User: The target is the DUF4279 domain-containing protein from unclassified Fictibacillus, and its sequence is: MNETQVKVYFSLFGDDFQINEVTRRLEVIPTDSYKKGDLISANSSIHRKETSWDYGTDYQNSLDVNEQLQQVMNQLRDKCSVINELQAEFGLASKIYIVIAMVNGQAPALYLEKDILTFASGIGAEIEVDFV
The binder is a nanobody, which starts as: EVQLQASGGGLVQAGGSLRLSCAASRSIRGFRSMGWYRQAPGKQRELVASIVRSGSTDYPDSVKGRFAISRDNAENTVYLQMNSLKPEDTAVYYCNTESASRGDFWGQGTQVTVSS

Predicted starting complex, target first:
């Protein structure tokens, strides 16, 4: 890759819950999911230690993380109530991940707009930035 | 690429304690889980402690109550406190992480030898 890449995803996770129930309740198809006990990959001897429902982007050329954040928000901004119900019902926690693969020292703009902060606060989600 | 360096092994008498450390070459805050495994000669590698994003820990019955996993995000280090050690705990101990990038990484092992 010859440009800085950004990936953003929302993760709803917990011990052992029904991924298809989360999908049905949110009316959003996850971009990735796994169950506790699944192998991490075909080439691993490590099993997943929790269940996760993830919705996000793939890596994209970007110099502004908000471009990827808004793609996630387009699907989830009006789902706070359902997310909170699911968290209470199934004992789940949530996080928003911003993953940055920097190239040639080109840092993307890293700022959090009010709608992101309101959404995260409304569901009790932490925001985590990872430089890969 | 994440590199993991396990250390703190050694020789200890039965009933003693050791603390293993696993230092990561980058931030551990984004890892989905971290774990300690052990392998004795002629045996399969087995999980002895895990910690997940929520901070919840899990242990097999063989070490429950004697081993404790913890992490220090500021130091990018995962620990295994081993108390009341028994000769059957003798093994090479490995740390492992599940990264947000959907893969896993292994450290080089550290030898723990418990003499009777």
């Amino acid at each position: 890759m010859n440009e800085t890449q950004v990936k953003v995803y929302f993760s709803l996770f917990g011990d052992d819950f029904q991924i298809n129930e989360v999908t049905r309740r949110l009316e959003v198809i996850p971009t990735d999911s796994y169950k506790k006990g699944d192998l991490i990959s075909a080439n691993s001897s490590i099993h997943r230690k929790e269940t996760s429902w993830d919705y996000g982007t793939d890596y994209q050329n970007s110099l502004d993380v908000n471009e990827q954040l808004q793609q996630v928000m387009n699907q989830l901004r009006d789902k706070c109530s359902v997310i909170n119900e699911l968290q209470a019902e199934f004992g789940l926690a949530s996080k928003i991940y911003i993953v940055i693969a920097m190239v040639n020292g080109q840092a993307p703009a890293l700022y959090l707009e009010k709608d992101i902060l309101t959404f995260a606060s409304g569901i009790g989600a932490e925001i985590e930035v990872d430089f890969v | 690429e994440v590199q993991l360096q396990a250390s703190g092994g050694g020789l200890v008498q039965a009933g003693g304690s050791l603390r293993l450390s696993c230092a990561a070459s980058r931030s551990i805050r984004g890892f989905r889980s971290m774990g300690w495994y052990r392998q004795a000669p002629g045996k399969q590698r087995e999980l002895v402690a895990s910690i997940v994003r929520s901070g919840s820990t899990d242990y097999p019955d063989s070490v429950k109550g004697r081993f404790a996993i913890s992490r220090d995000n500021a130091e990018n280090t995962v620990y295994l406190q081993m108390n009341s050690l028994k000769p059957e705990d003798t093994a090479v101990y490995y740390c492992n992480t599940e990264s947000a990038s959907r893969g896993d990484f292994w450290g080089q092992g550290t030898q723990v030898t418990v003499s009777s």
Residues are numbered straight along each chain. Every structure and outcome here is a prediction model's reading of the interface, not a laboratory measurement, so real binding remains unknown. The first mutant is S50E + R53G + D104G, with two replacements in CDR2 and one in CDR3. How does it compare with the starting design?

Reply: It is predicted to bind far worse, so the starting design stays the working design. There, R53 hydrogen-bonds to the target's S11, S52 and Y97, lies against F13 and forms a salt bridge with E50. S50 touches the target's K49, and D104 touches I46. The model finds no reliable placement for the mutant, so its new contacts can't be read. Glycine has no side chain to replace what R53 does, which probably hurts, but the three replacements can't be separated.

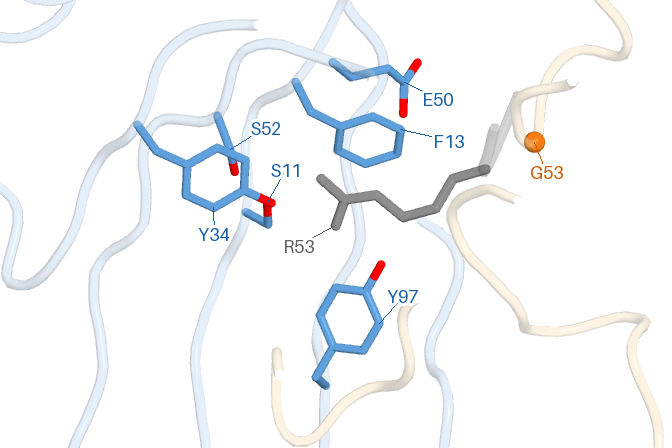
R53G, with the old side chain in gray, the new one in orange and the target's S11, F13, Y34, E50, S52 and Y97 in blue. In every panel, a dashed line is a polar contact in that particular model; the discussion ignores those that don't recur across predictions.

User: What about R53P alone?

Reply: Predicted binding is reduced, though less drastically. P53 only grazes the target's E50, and the hydrogen bonds, the salt bridge and the F13 contact all go. The binder's R32 partly compensates with new hydrogen bonds to the target's S11 and Y97. Because this is a single replacement, the loss belongs to position 53: proline is uncharged and cannot pair with E50, which likely explains part of it. The working design is unchanged.

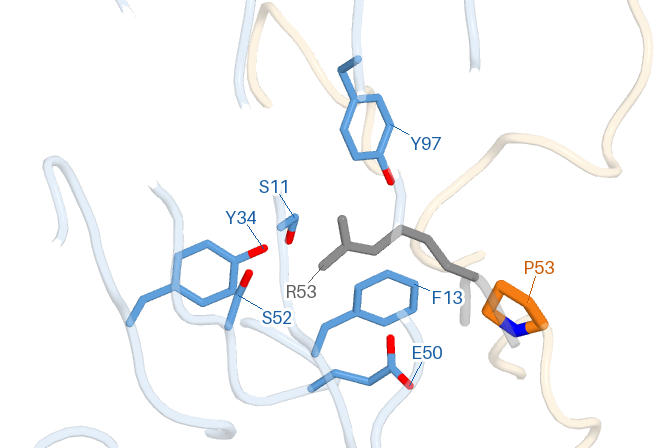
R53P beside the target's S11, F13, Y34, E50, S52 and Y97.

User: Next is R53G + E98N + D104Q, which returns to position 53 and changes two CDR3 residues.

Reply: This mutant underperforms in silico by a wide margin and is not kept. In the working design, E98 touches the target's I40 and forms a salt bridge with R48, while D104 lies against I46. Again the model gives no dependable placement. N98 is neutral, so it could not keep the salt bridge with R48, but R53G also removes a large side chain, and the blame can't be divided.

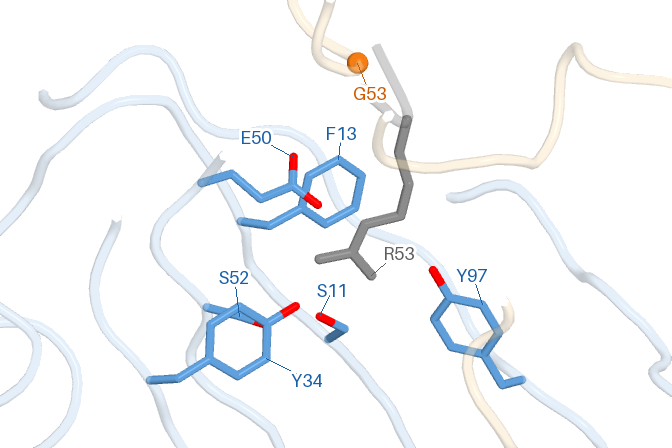
R53G beside the target's S11, F13, Y34, E50, S52 and Y97.

User: And V52D, a single replacement in CDR2?

Reply: It is predicted to be very harmful. V52 rests against the target's K49 and E50, and with aspartate there the model no longer settles on a trustworthy interface. A likely reason is that D52 brings a negative charge close to E50, which is also negative, although nearby K49 might have been expected to offset that. The working design still has V52.

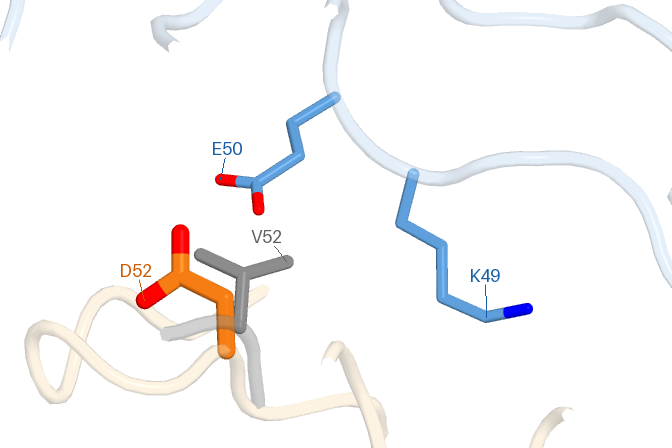
V52D, laid onto the earlier design's pose, beside the target's K49 and E50.

User: Now CDR1: R29S, where R29 sits near the target's K95 and E128 with little real contact.

Reply: Predicted binding is improved, and R29S is carried forward into the working design. S29 makes a hydrogen bond to the target's E128. Elsewhere, the binder's R32 gains a hydrogen bond to S52, and E98 gains a salt bridge with K49. Removing a positive charge from the neighborhood of K95, also positive, may contribute.

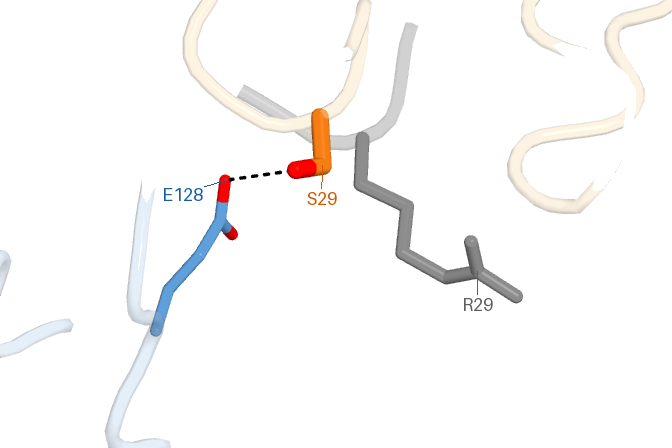
R29S beside the target's E128.

User: From that design, what does S29R + V52T + D58Y do? It restores the arginine in CDR1 and changes two CDR2 residues.

Reply: It is predicted to bind worse, and S29 stays. R29 is back to slight contact with the target's K95 and E128, without the serine's hydrogen bond. T52 touches K49 and E50, whereas V52 touched only K49, and position 58 has no steady contact before or after. The salt bridge between the binder's E98 and the target's K49 also disappears. The result agrees with the gain from R29S, but V52T or D58Y could share the blame.

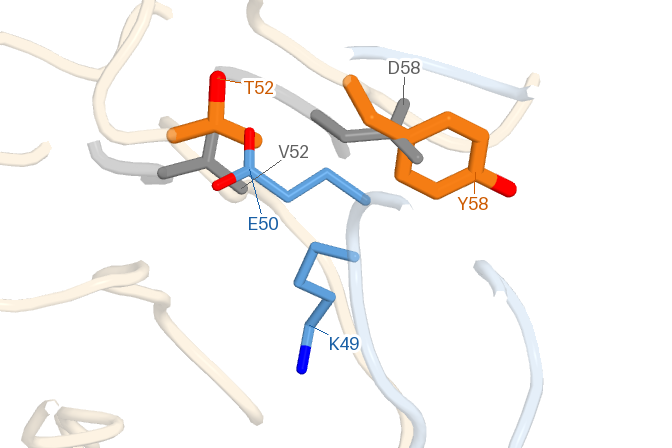
V52T and D58Y beside the target's K49 and E50.

User: R102K is a like-for-like change of charge in CDR3. What happens?

Reply: Predicted binding is about the same, so the working design keeps R102. That arginine forms a salt bridge with the target's D32 but also sits near R48, which carries the same charge. K102 loses the salt bridge and only brushes I40, S41 and R48. The contacts alone would suggest a loss; easing the repulsion from R48 might balance it, but that is a guess.

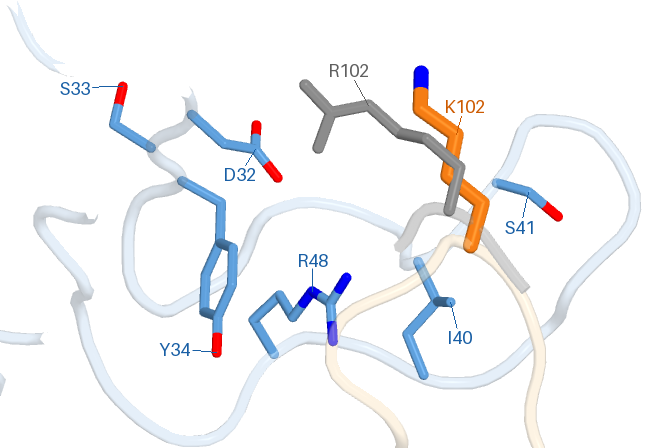
R102K beside the target's D32, S33, Y34, I40, S41 and R48.

User: Then R53L + S54R + R102L, two replacements in CDR2 and one in CDR3?

Reply: This one is predicted to impair binding and is set aside. L53 keeps the contact with the target's F13 but loses every hydrogen bond and the salt bridge with E50. R54 gains a hydrogen bond to the backbone of G91 and touches A93, while L102 trades the D32 salt bridge for contact with D130 and V132. The binder also shifts on the target, and S29 loses its bond to E128. Leucine suits F13 but cannot answer E50's charge, a plausible part of the cost.

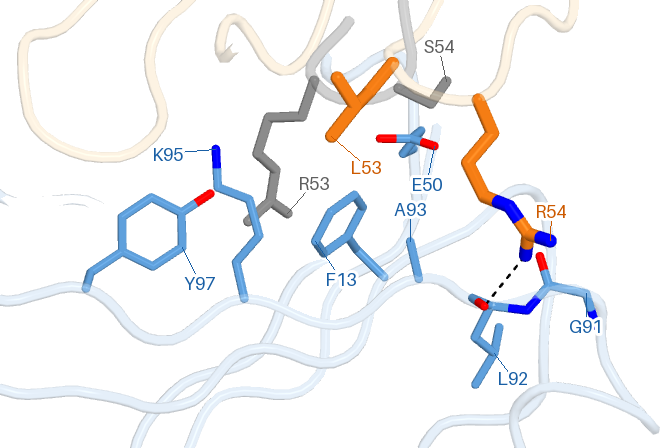
R53L and S54R beside the target's F13, E50, G91, L92, A93, K95 and Y97.

User: V52I adds a little bulk without adding charge. How does it fare?

Reply: It is predicted to be harmless, with no clear gain, so V52 remains. I52 only grazes the target's K49 and E50, where V52 had firmer contact with K49. Set against V52D, this suggests that position 52 accepts an uncharged, greasy side chain much more readily than an acidic one.

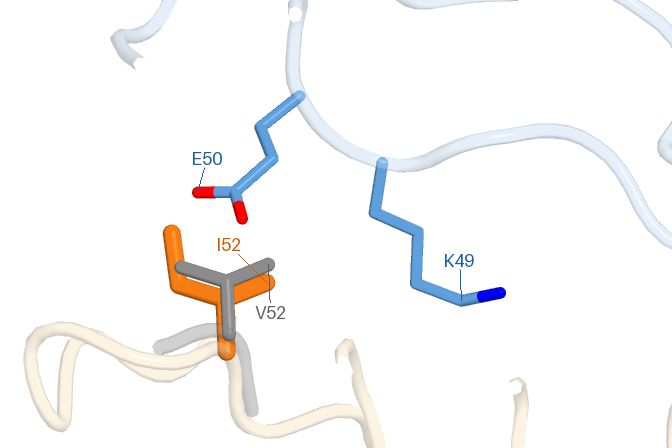
V52I beside the target's K49 and E50.

User: What of R26I + R53S + R102H, which removes an arginine from each CDR?

Reply: Predicted binding falls sharply, and none of the three is kept. R26 had lain against the target's V132, while I26 has no steady contact. S53 just reaches F13, losing the hydrogen bonds and the salt bridge with E50. H102 moves to D130 and V132 and gives up its salt bridge with D32. The binder shifts as well. Losing so much positive charge near acidic target residues probably matters, but the mutant doesn't show which arginine matters most.

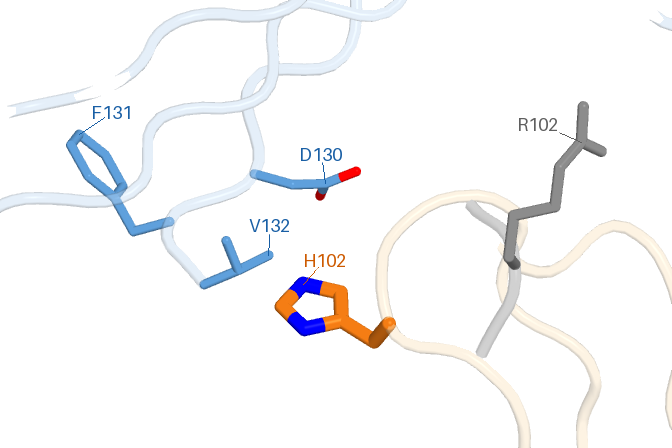
R102H beside the target's D130, F131 and V132, with the old binder laid onto the new pose.

User: D58Y + R102K + D104L revisits two earlier replacements and adds a leucine in CDR3. Where does it land?

Reply: It outperforms the working design in silico by a large margin and replaces it. Y58 now touches the target's K49, where D58 had no steady contact. K102 reaches Y9 and forms salt bridges with D32 and D54. L104 keeps D104's contact with I40, and a greasy side chain should suit that isoleucine better than a charged one. The binder settles differently, with R26 now hydrogen-bonding to the backbone of F131. R102K alone changed little, so the gain depends on D58Y, D104L or the combination.

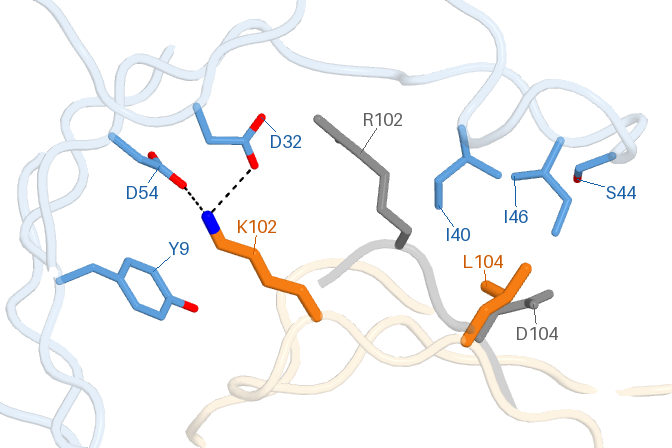
R102K and D104L beside the target's Y9, D32, I40, S44, I46 and D54, with the old binder laid onto the new pose.

User: With that as the working design, how does S50Y + N96R + E98D do?

Reply: Far worse, by prediction, and the working design stands. S50 and N96 had only slight contact with the target's K49 and I46, while E98 touched I40 and held a salt bridge with R48. The model offers no reliable placement for the mutant. D98 keeps the negative charge but is shorter, so it may reach R48 less well; the two bulkier replacements could equally be responsible.

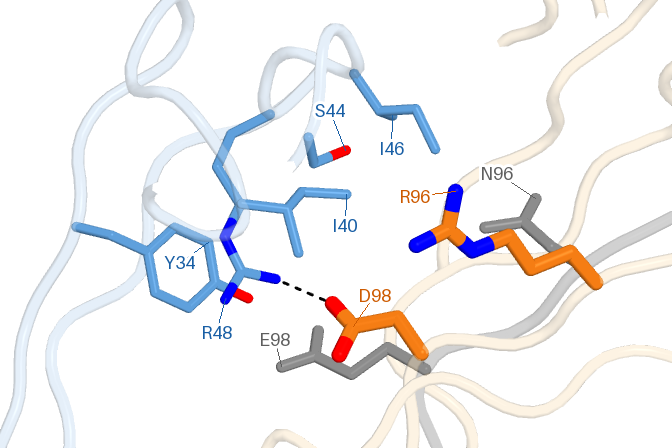
E98D and N96R beside the target's Y34, I40, S44, I46 and R48.

User: R32N is a single replacement in CDR1. What does it change?

Reply: It is predicted to be severely harmful. R32 hydrogen-bonds to the target's Y9, Y34 and S52 and forms a salt bridge with D54. N32 keeps only a hydrogen bond, to Y97. Asparagine is shorter and uncharged, so it can't replace the salt bridge, and no other edit shares the blame. R32 stays.

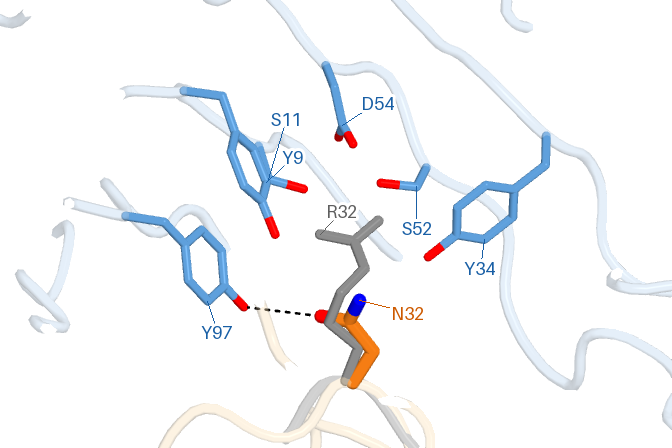
R32N beside the target's Y9, S11, Y34, S52, D54 and Y97.

User: And R26N, also alone and also in CDR1?

Reply: Another large predicted loss, so R26 stays too. Its hydrogen bond to the backbone of the target's F131 vanishes, and N26 finds no steady partner. The effect spreads: R32 gives up its hydrogen bonds to Y9 and S52, though it gains a salt bridge with D32. Asparagine's shorter reach is a likely cause.

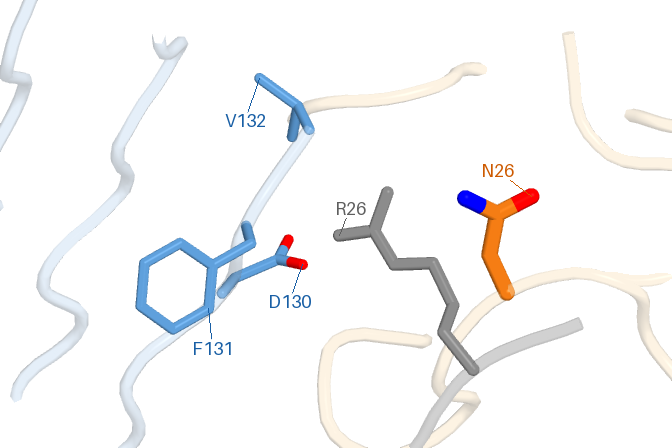
R26N beside the target's D130, F131 and V132.

User: What does S29A + S50N + R53Q do?

Reply: This mutant is predicted to bind much worse and is dropped. A29 touches the target's E128 but no longer hydrogen-bonds to it, and N50 makes the same slight contact with K49 as S50. Q53 keeps hydrogen bonds to S11 and Y97 and contact with F13, but loses the salt bridge with E50, as expected of a neutral side chain. R26 also loses its bond to F131. So much of position 53's contact survives that the size of the drop isn't fully explained.

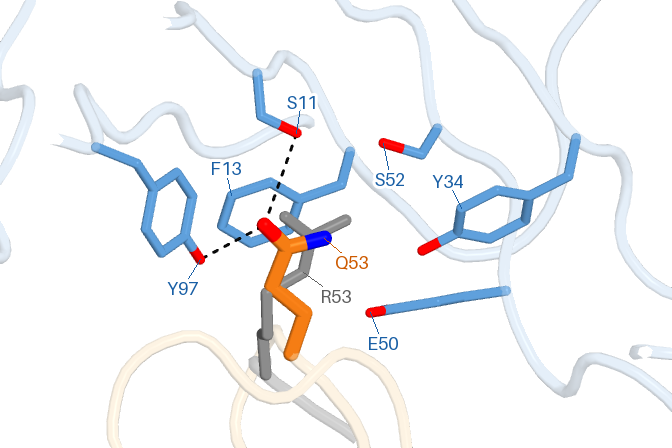
R53Q beside the target's S11, F13, Y34, E50, S52 and Y97.

User: And R26S + S29P + S50R?

Reply: Predicted binding is again greatly reduced, and the working design is unchanged. S26 has no steady contact, so the bond to F131's backbone is lost. P29 lies against the target's D130 and V132 but gives up the hydrogen bonds to K95 and E128. R50 rests against K49, where two positive charges should repel. R26N was very harmful alone, so R26S may account for much of this, but the mutant can't prove it.

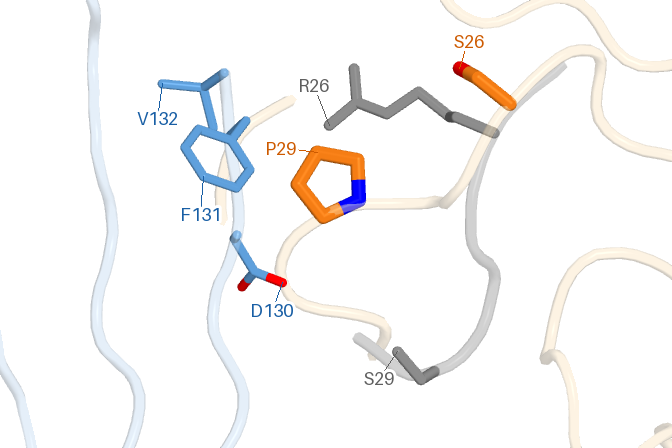
S29P and R26S beside the target's D130, F131 and V132, with the old binder laid onto the new pose.

User: Which design comes out best overall?

Reply: The one made by D58Y + R102K + D104L on top of R29S. It is predicted to bind far better than the starting design, and its sequence is: EVQLQASGGGLVQAGGSLRLSCAASRSISGFRSMGWYRQAPGKQRELVASIVRSGSTYYPDSVKGRFAISRDNAENTVYLQMNSLKPEDTAVYYCNTESASKGLFWGQGTQVTVSS

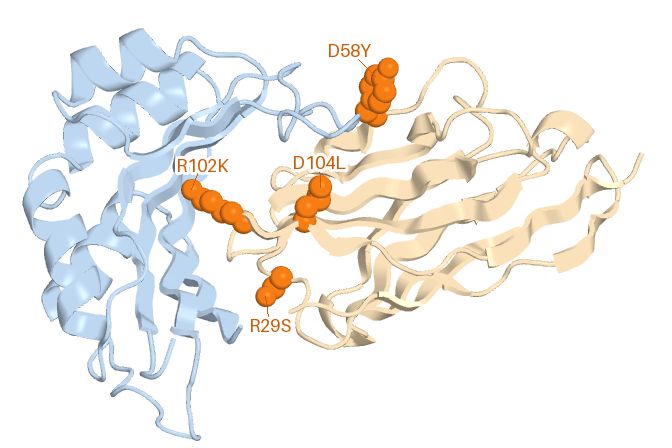
The whole final complex, with the target in pale blue, the binder in pale orange and the side chains that differ from the start as orange spheres.

User: So what does this target want from a binder?

Reply: The predictions favor long, positively charged side chains at three places. R32 reaches the target's Y9, Y34, S52 and D54, and R26 holds the backbone of F131; replacing either with asparagine alone is very costly. R53 pairs with E50 and bonds to S11, S52 and Y97. Proline there is harmful alone, and glycine, leucine, serine and glutamine appear only in mutants that do worse.

Position 52, beside K49 and E50, favors a small greasy residue: valine and isoleucine rank alike, while aspartate is very harmful. Position 29 favors serine, which bonds to E128, over arginine. At 98, glutamate pairs with R48, and neither asparagine nor aspartate appears in a successful mutant, though never alone.

Position 102 accepts arginine or lysine near D32; leucine and histidine appear only in losing combinations. Tyrosine at 58, against K49, and leucine at 104, against I40, belong to the best design, but their separate worth is untested, and D58Y also appears in a losing mixture.

What to avoid, then, is trimming the arginines at 26, 32 and 53, or placing an acid at 52. Changes at 50 deserve caution: all four tried sit in mutants that do far worse, always with other replacements.